A nanobody against bacterial ribosomal protein uS15

The target, small ribosomal subunit protein uS15 from bacteria: MKRDQKKKIISSHGRHTKDTGSPEVQIAILSNRIESLSAHMKDHPKDEHSKRGLLGIVSKRRKLLNYMRTKKKEAYEVLINKLGIRK

The starting nanobody, hereafter the binder: QVQLVESGGGLVQAGGSLRLSCAASGRTFSIIAMGWFRQAPGKEREIVGAIVLKYDFLYYADSVRGRVTISRDYAQNTVYLQMNSLKPEDTAVYYCAAWAPDDGYSSLSGGIIKYWGQGTQVTVSS

The site was largely helical. From the binder's CDR2, Val52, Phe57 and Tyr59 lay along the target between Ser22 and Ala28, while Lys54 and Tyr55 made a salt bridge and a hydrogen bond, respectively, to target Glu35. From CDR3, Trp99 covered target Val25 and Ile29, and the backbone at Ser107 and Ser109 bonded to target Arg33. Numbering runs sequentially along each chain and follows no antibody scheme.

All structures and effects on binding were computed, and none was measured. Each step was made on the best design so far, called the incumbent, and compared with it.

Step 1. The serine 109 to proline variant of the binder was predicted to keep its affinity. The binder settled somewhat differently, but the CDR3 backbone at this position still bonded to target Arg33. A main-chain carbonyl can accept a hydrogen bond whichever side chain is attached, which may explain the tolerance. The starting design remained the incumbent.

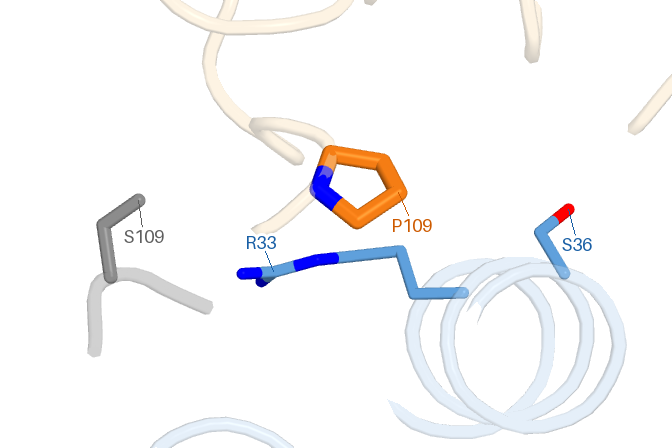
Serine 109 to proline near target Arg33 and Ser36, with the old binder laid onto the new pose, the old side chain gray, the new one orange and target residues blue. Only one of the repeated predictions is pictured each time, with dashes for its possible hydrogen bonds; a bond that most other predictions lack is treated as absent in the text.

Step 2. Carrying tyrosine 59 to phenylalanine, the binder was expected to bind about as well as the incumbent. Both rings rested against target Ser22, Glu24 and Val25, so the hydroxyl of this CDR2 residue appeared dispensable. Elsewhere, binder Ile32 lost contact with target Asn32. The replacement was not kept.

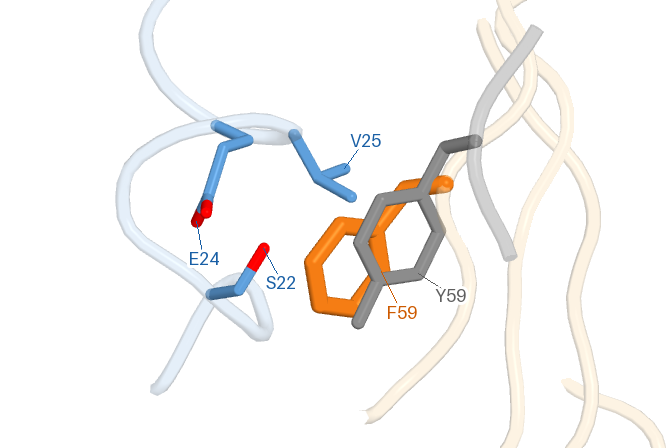
Tyrosine 59 to phenylalanine, with target Ser22, Glu24 and Val25.

Step 3. With serine 107 changed to threonine, predicted binding stayed much the same. The serine's backbone had bonded to target Arg33, whereas the threonine made no lasting contact. That bond evidently counted for little in the model, and the incumbent stood.

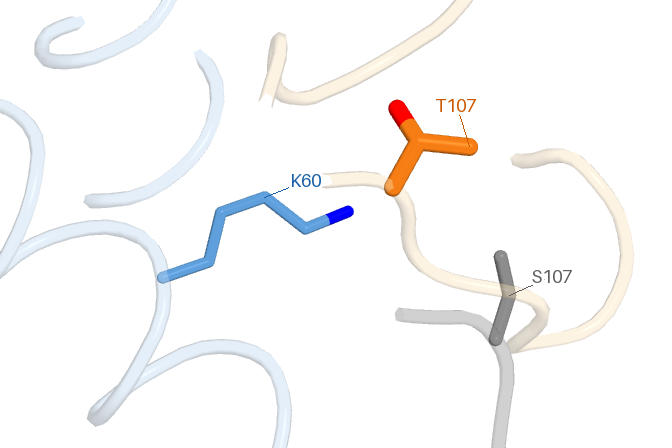
Serine 107 to threonine near target Lys60, with the old binder laid onto the new pose.

Step 4. In terms of computed binding, serine 106 to phenylalanine together with glycine 111 to phenylalanine was neither a gain nor a loss. In CDR3, Ser106 had had no stable partner, and Gly111 had only grazed target Ile29 and Arg33. The new Phe106 met target Leu37, and Phe111 lay against target Gln26, Ile29, Leu30 and Arg33. Binder Ala50 also reached target Val25. The contacts did not explain why so much added nonpolar surface brought no benefit, and neither replacement was retained.

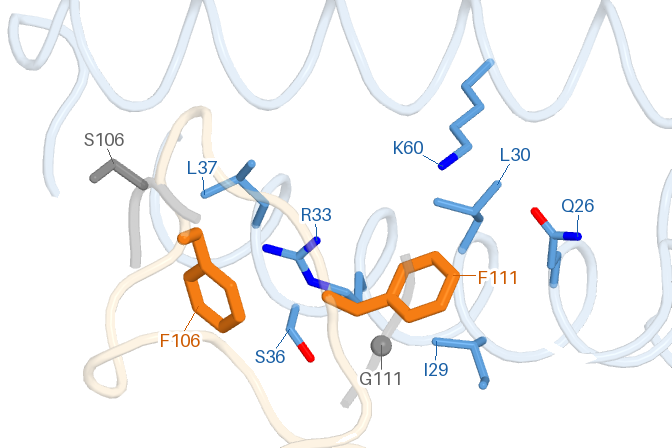
Serine 106 and glycine 111, each to phenylalanine, with target residues including Gln26, Ile29, Leu30, Arg33 and Leu37.

Step 5. For leucine 108 to glutamine, the predicted verdict was improved binding. The leucine in CDR3 had rested on target Gly53. The glutamine lay against target Gly56 instead, and binder Lys54 gained side-chain packing with target Glu35. A flexible polar side chain may have suited this position better than a branched hydrocarbon, although no new hydrogen bond appeared to support that reading. This variant became the incumbent.

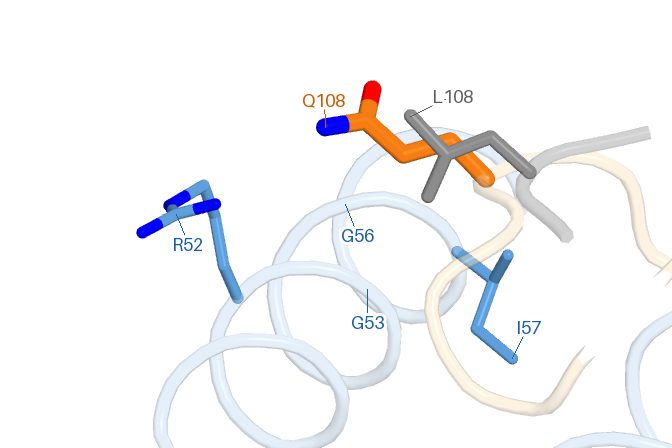
Leucine 108 to glutamine, with target Arg52, Gly53, Gly56 and Ile57.

Step 6. After alanine 33 to glycine, the binder showed parity with the incumbent in modelled affinity. Removing this CDR1 methyl group left only a faint contact with target Ile29, and binder Gln108 came away from target Gly56. Meanwhile, binder Val52 reached target Ile29 and binder Ala50 reached target Val25, perhaps making up the difference. The alanine was kept.

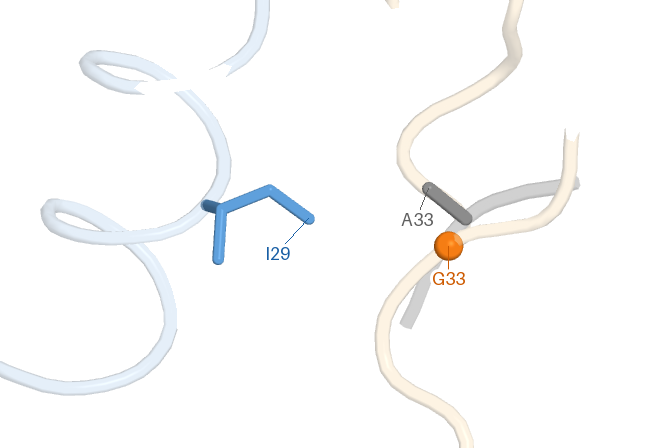
Alanine 33 to glycine, with target Ile29.

Step 7. The serine 107 to glycine variant lost predicted affinity. In the incumbent, the serine only brushed target Gly53 and Ile57, and the glycine kept just the light contact with Ile57. So small a change hardly explained the loss. Glycine widens the range of backbone conformations, and an effect on the shape of CDR3 was one possibility. The incumbent was unchanged.

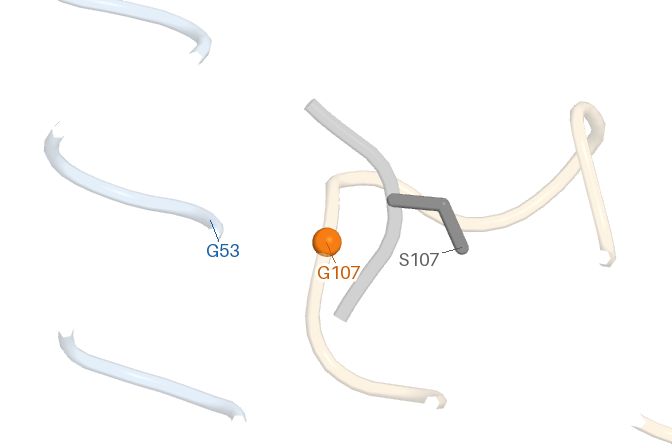
Serine 107 to glycine, with target Gly53.

Step 8. Carrying both serine 107 to glycine and isoleucine 113 to glutamine, the binder was predicted to be stronger than the incumbent. Binder Ser107 had skimmed target Gly53 and Ile57, and binder Ile113 had skimmed target Thr20, but neither new residue held on to the target. Instead, the binder shifted, bringing its Ile112 against target Ile29 and Arg33 and its Ala50 against target Val25. The two packing contacts gained in step 5 were lost.

Since the glycine alone had been unfavorable, Gln113 presumably made the difference, by itself or in concert with Gly107. The benefit seemed indirect, perhaps arising from better seating of nearby nonpolar residues. Both replacements passed into the new incumbent.

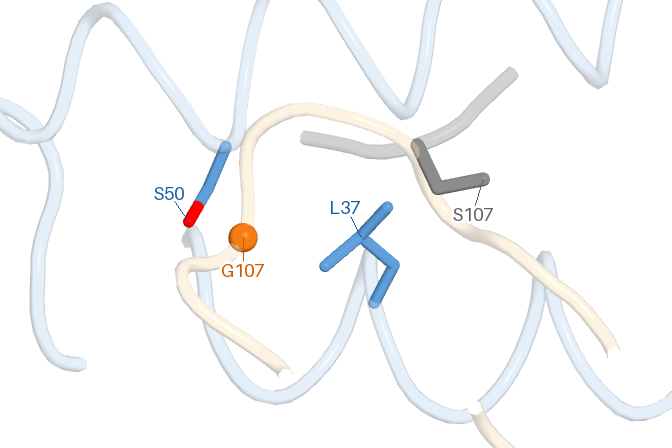
Serine 107 to glycine near target Leu37 and Ser50, with the old binder laid onto the new pose.

Step 9. With tyrosine 59 changed to leucine, the binder was computed to bind far worse. The leucine still met target Glu24 and Val25 but no longer reached Ser22, and a new contact between binder Ile32 and target Arg33 did not compensate. As phenylalanine had been tolerated, the likely requirement was a broad, flat ring that could span the junction of target loop and helix. The tyrosine stayed.

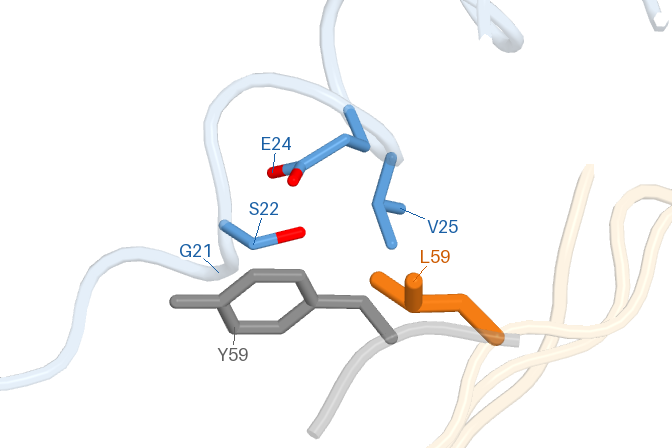
Tyrosine 59 to leucine, with target Gly21, Ser22, Glu24 and Val25.

Step 10. In terms of predicted binding, valine 52 to isoleucine was a setback. Either CDR2 side chain sat against target Ala28, and binder Ile32 gained a contact with target Arg33. The contacts therefore offered no clear cause, though an extra carbon may have been hard to accommodate so close to the helix. The valine was retained.

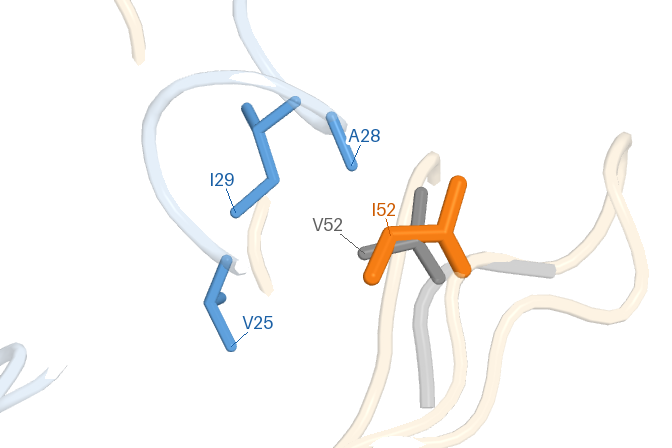
Valine 52 to isoleucine, with target Val25, Ala28 and Ile29.

Step 11. For alanine 50 to aspartate, the computed verdict was weaker binding. This CDR2 residue kept its contact with target Val25 and added hydrogen bonds to the side chain and backbone of target Ser22. However, the binder moved. Its Ile32 and Ala33 left target Ile29 for target Ala28 and Val25, respectively, its Phe37 met target Lys18, and its Lys54 lost the salt bridge to target Glu35. The new bonds probably could not repay those losses and the cost of placing a charge beside a valine. The replacement was discarded.

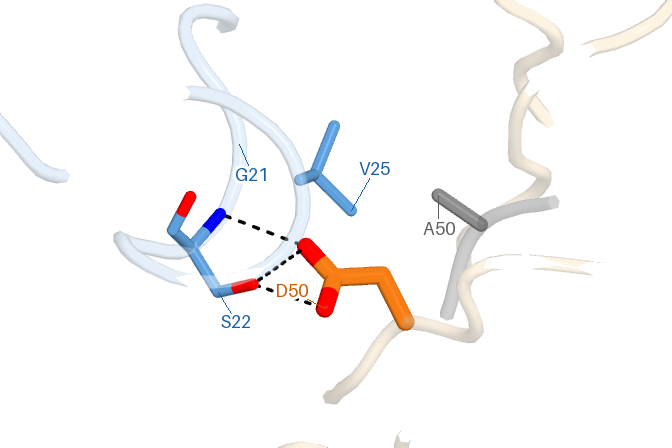
Alanine 50 to aspartate, with target Gly21, Ser22 and Val25.

Step 12. After serine 109 to glycine, expected affinity was level with the incumbent's. The serine had by now only a glancing contact with target Gly53. The glycine made a backbone hydrogen bond to target Arg33, while Phe37 of the binder framework lost touch with target Asp19. As in step 1, the side chain here seemed to matter little, and the serine stayed.

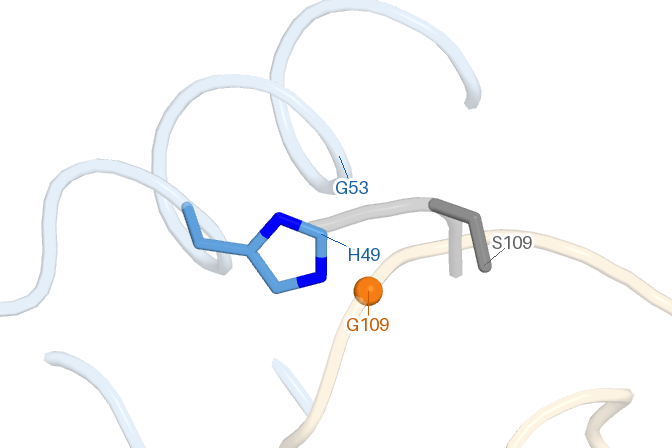
Serine 109 to glycine, with target His49 and Gly53.

Step 13. The variant combining valine 52 to alanine with proline 101 to tyrosine suffered a large loss of predicted affinity. Binder Ala52 scarcely reached target Ala28, and binder Phe57 also lost contact with that residue. In CDR3, Tyr101 preserved the proline's contact with target Arg33 and added a hydrogen bond to target Asn32. Poorer packing around Ala28 or the loss of the proline's rigidity could have been responsible, but the two were not separated. Neither replacement was carried forward.

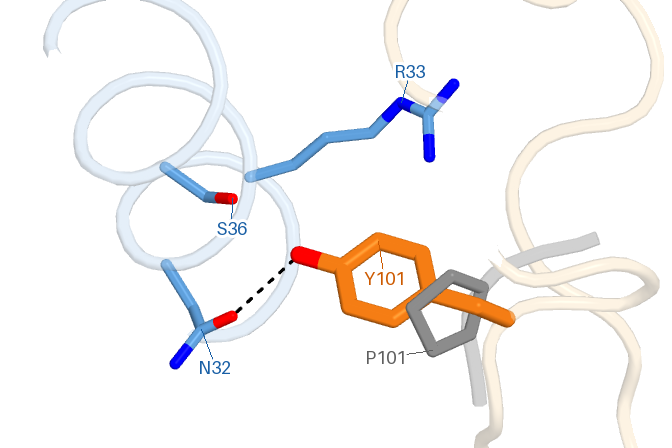
Proline 101 to tyrosine, with target Asn32, Arg33 and Ser36.

Step 14. Carrying tyrosine 59 to phenylalanine, this time on the incumbent from step 8, the binder was no different in predicted strength. The ring again covered target Ser22, Glu24 and Val25. Set beside the leucine result on this same incumbent, that strengthened the inference that the ring mattered and its hydroxyl did not. The incumbent stood.

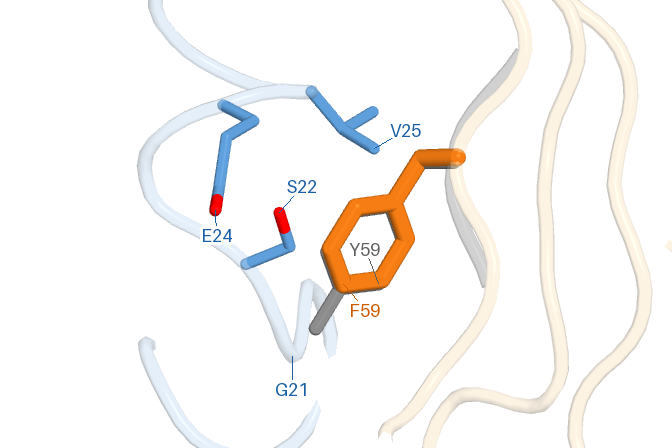
Tyrosine 59 to phenylalanine, with target Gly21, Ser22, Glu24 and Val25.

Step 15. With phenylalanine 57 changed to tyrosine, the binder was predicted to bind the target better. The CDR2 ring kept its contacts with target Glu24, Ala28 and Leu79. It also reached target Lys82, which the phenylalanine had touched in the starting design but not in the incumbent. A ring with a polar tip plausibly suited a nonpolar patch bordered by charged residues, although no hydrogen bond was seen. This variant became the incumbent.

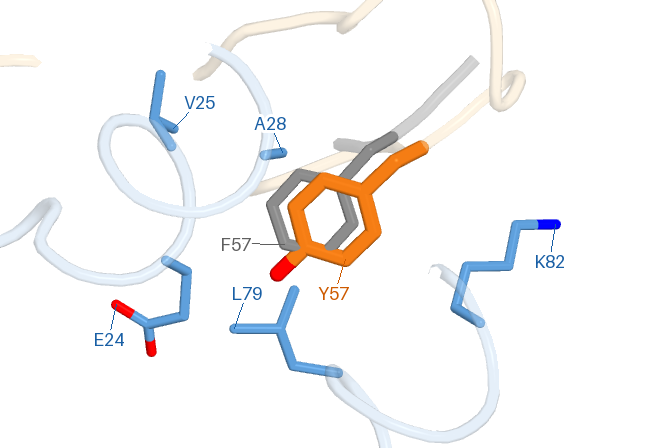
Phenylalanine 57 to tyrosine, with target Glu24, Val25, Ala28, Leu79 and Lys82.

Step 16. In terms of modelled binding, phenylalanine 29 to serine together with serine 106 to glycine made no appreciable difference. The binder shifted, but neither position, the first in CDR1 and the second in CDR3, engaged the target consistently before or after. The replacements were set aside.

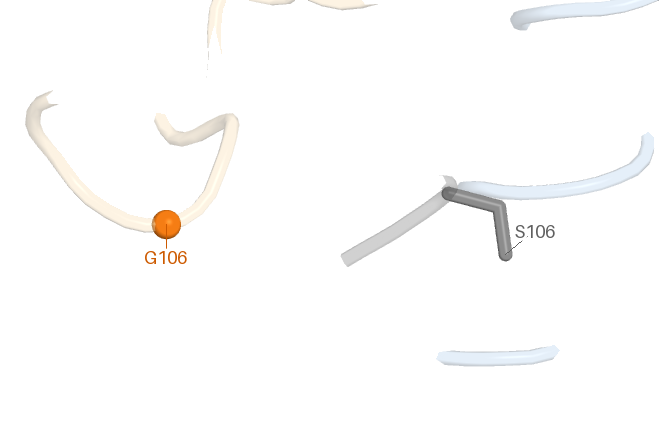
Serine 106 to glycine, with the old binder laid onto the new pose and no target residue close enough to be drawn.

Step 17. For tyrosine 59 to threonine combined with glutamine 113 to aspartate, the predicted verdict was much weaker binding. Binder Thr59 retained target Val25 but gave up Ser22 and Glu24, and binder Asp113 lacked the glutamine's slight contact with target Arg15. The binder also moved, and its Tyr55 lost a hydrogen bond to the backbone of target Ser31. Removal of the ring was a likely cause, given step 9, though a contribution from the aspartate could not be excluded. Both replacements were dropped.

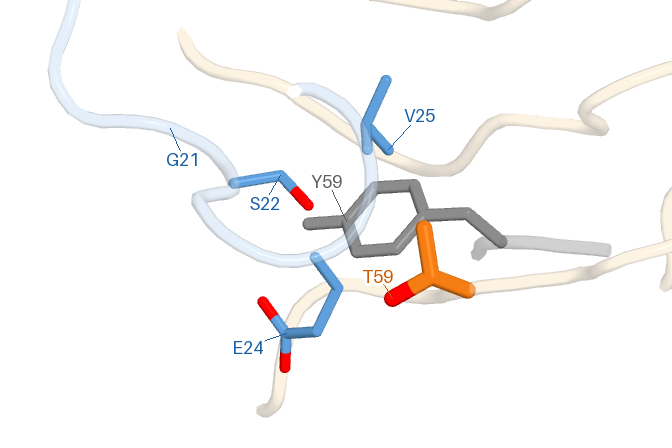
Tyrosine 59 to threonine, with target Gly21, Ser22, Glu24 and Val25.

Step 18. After serine 106 to glycine alone, computed affinity matched the incumbent's. Neither residue had a persistent partner on the target, in agreement with step 16, and the serine was kept.

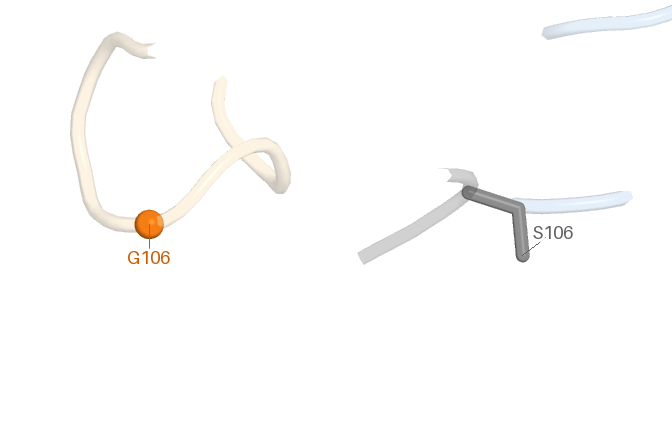
Serine 106 to glycine, with the old binder laid onto the new pose and no target residue within drawing range.

The best design overall was the incumbent from step 15, which carried phenylalanine 57 to tyrosine, serine 107 to glycine, leucine 108 to glutamine and isoleucine 113 to glutamine. It was predicted to bind far better than the starting design, although confidence in its modelled interface was only moderate.

Its sequence: QVQLVESGGGLVQAGGSLRLSCAASGRTFSIIAMGWFRQAPGKEREIVGAIVLKYDYLYYADSVRGRVTISRDYAQNTVYLQMNSLKPEDTAVYYCAAWAPDDGYSGQSGGIQKYWGQGTQVTVSS

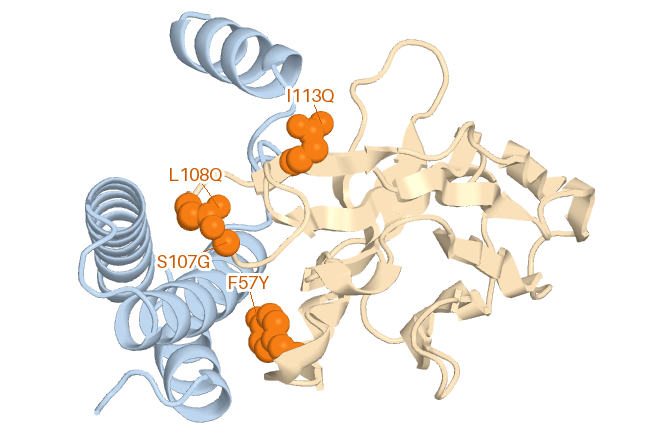
The whole final complex, with the target pale blue, the binder pale orange and the side chains that differ from the start shown as orange spheres.

For this target, the predictions favored close coverage of the helical face bearing Val25, Ala28 and Ile29. Binder position 59 called for an aromatic ring, either tyrosine or phenylalanine, across target Ser22, Glu24 and Val25. At binder position 57, tyrosine was preferred to phenylalanine beside target Leu79 and Lys82. Between the binder and the helix, compact nonpolar residues fared best, with valine at 52 and alanine at 50.

Binder Ile32, Ala33, Trp99, Pro101 and Ile112 completed the nonpolar cover over target Val25, Ile29 and Arg33. Binder Lys54 and Tyr55 supplied polar links to target Ser31, Asn32 and Glu35, though neither was varied. In CDR3, the predictions favored glutamine at 108, which finally lay against target His40 and bonded through its backbone to target Ser50. They favored Gly107 only in company with Gln113, while binder positions 106 and 109 tolerated the replacements tried.

The changes to avoid, by prediction, were loss of the ring at binder position 59, enlargement of Val52, an acidic residue at 50, and the pairing of Ala52 with Tyr101. Added hydrogen bonds or bulk were no guarantee of better predicted binding, least of all where the existing fit against the helix was disturbed.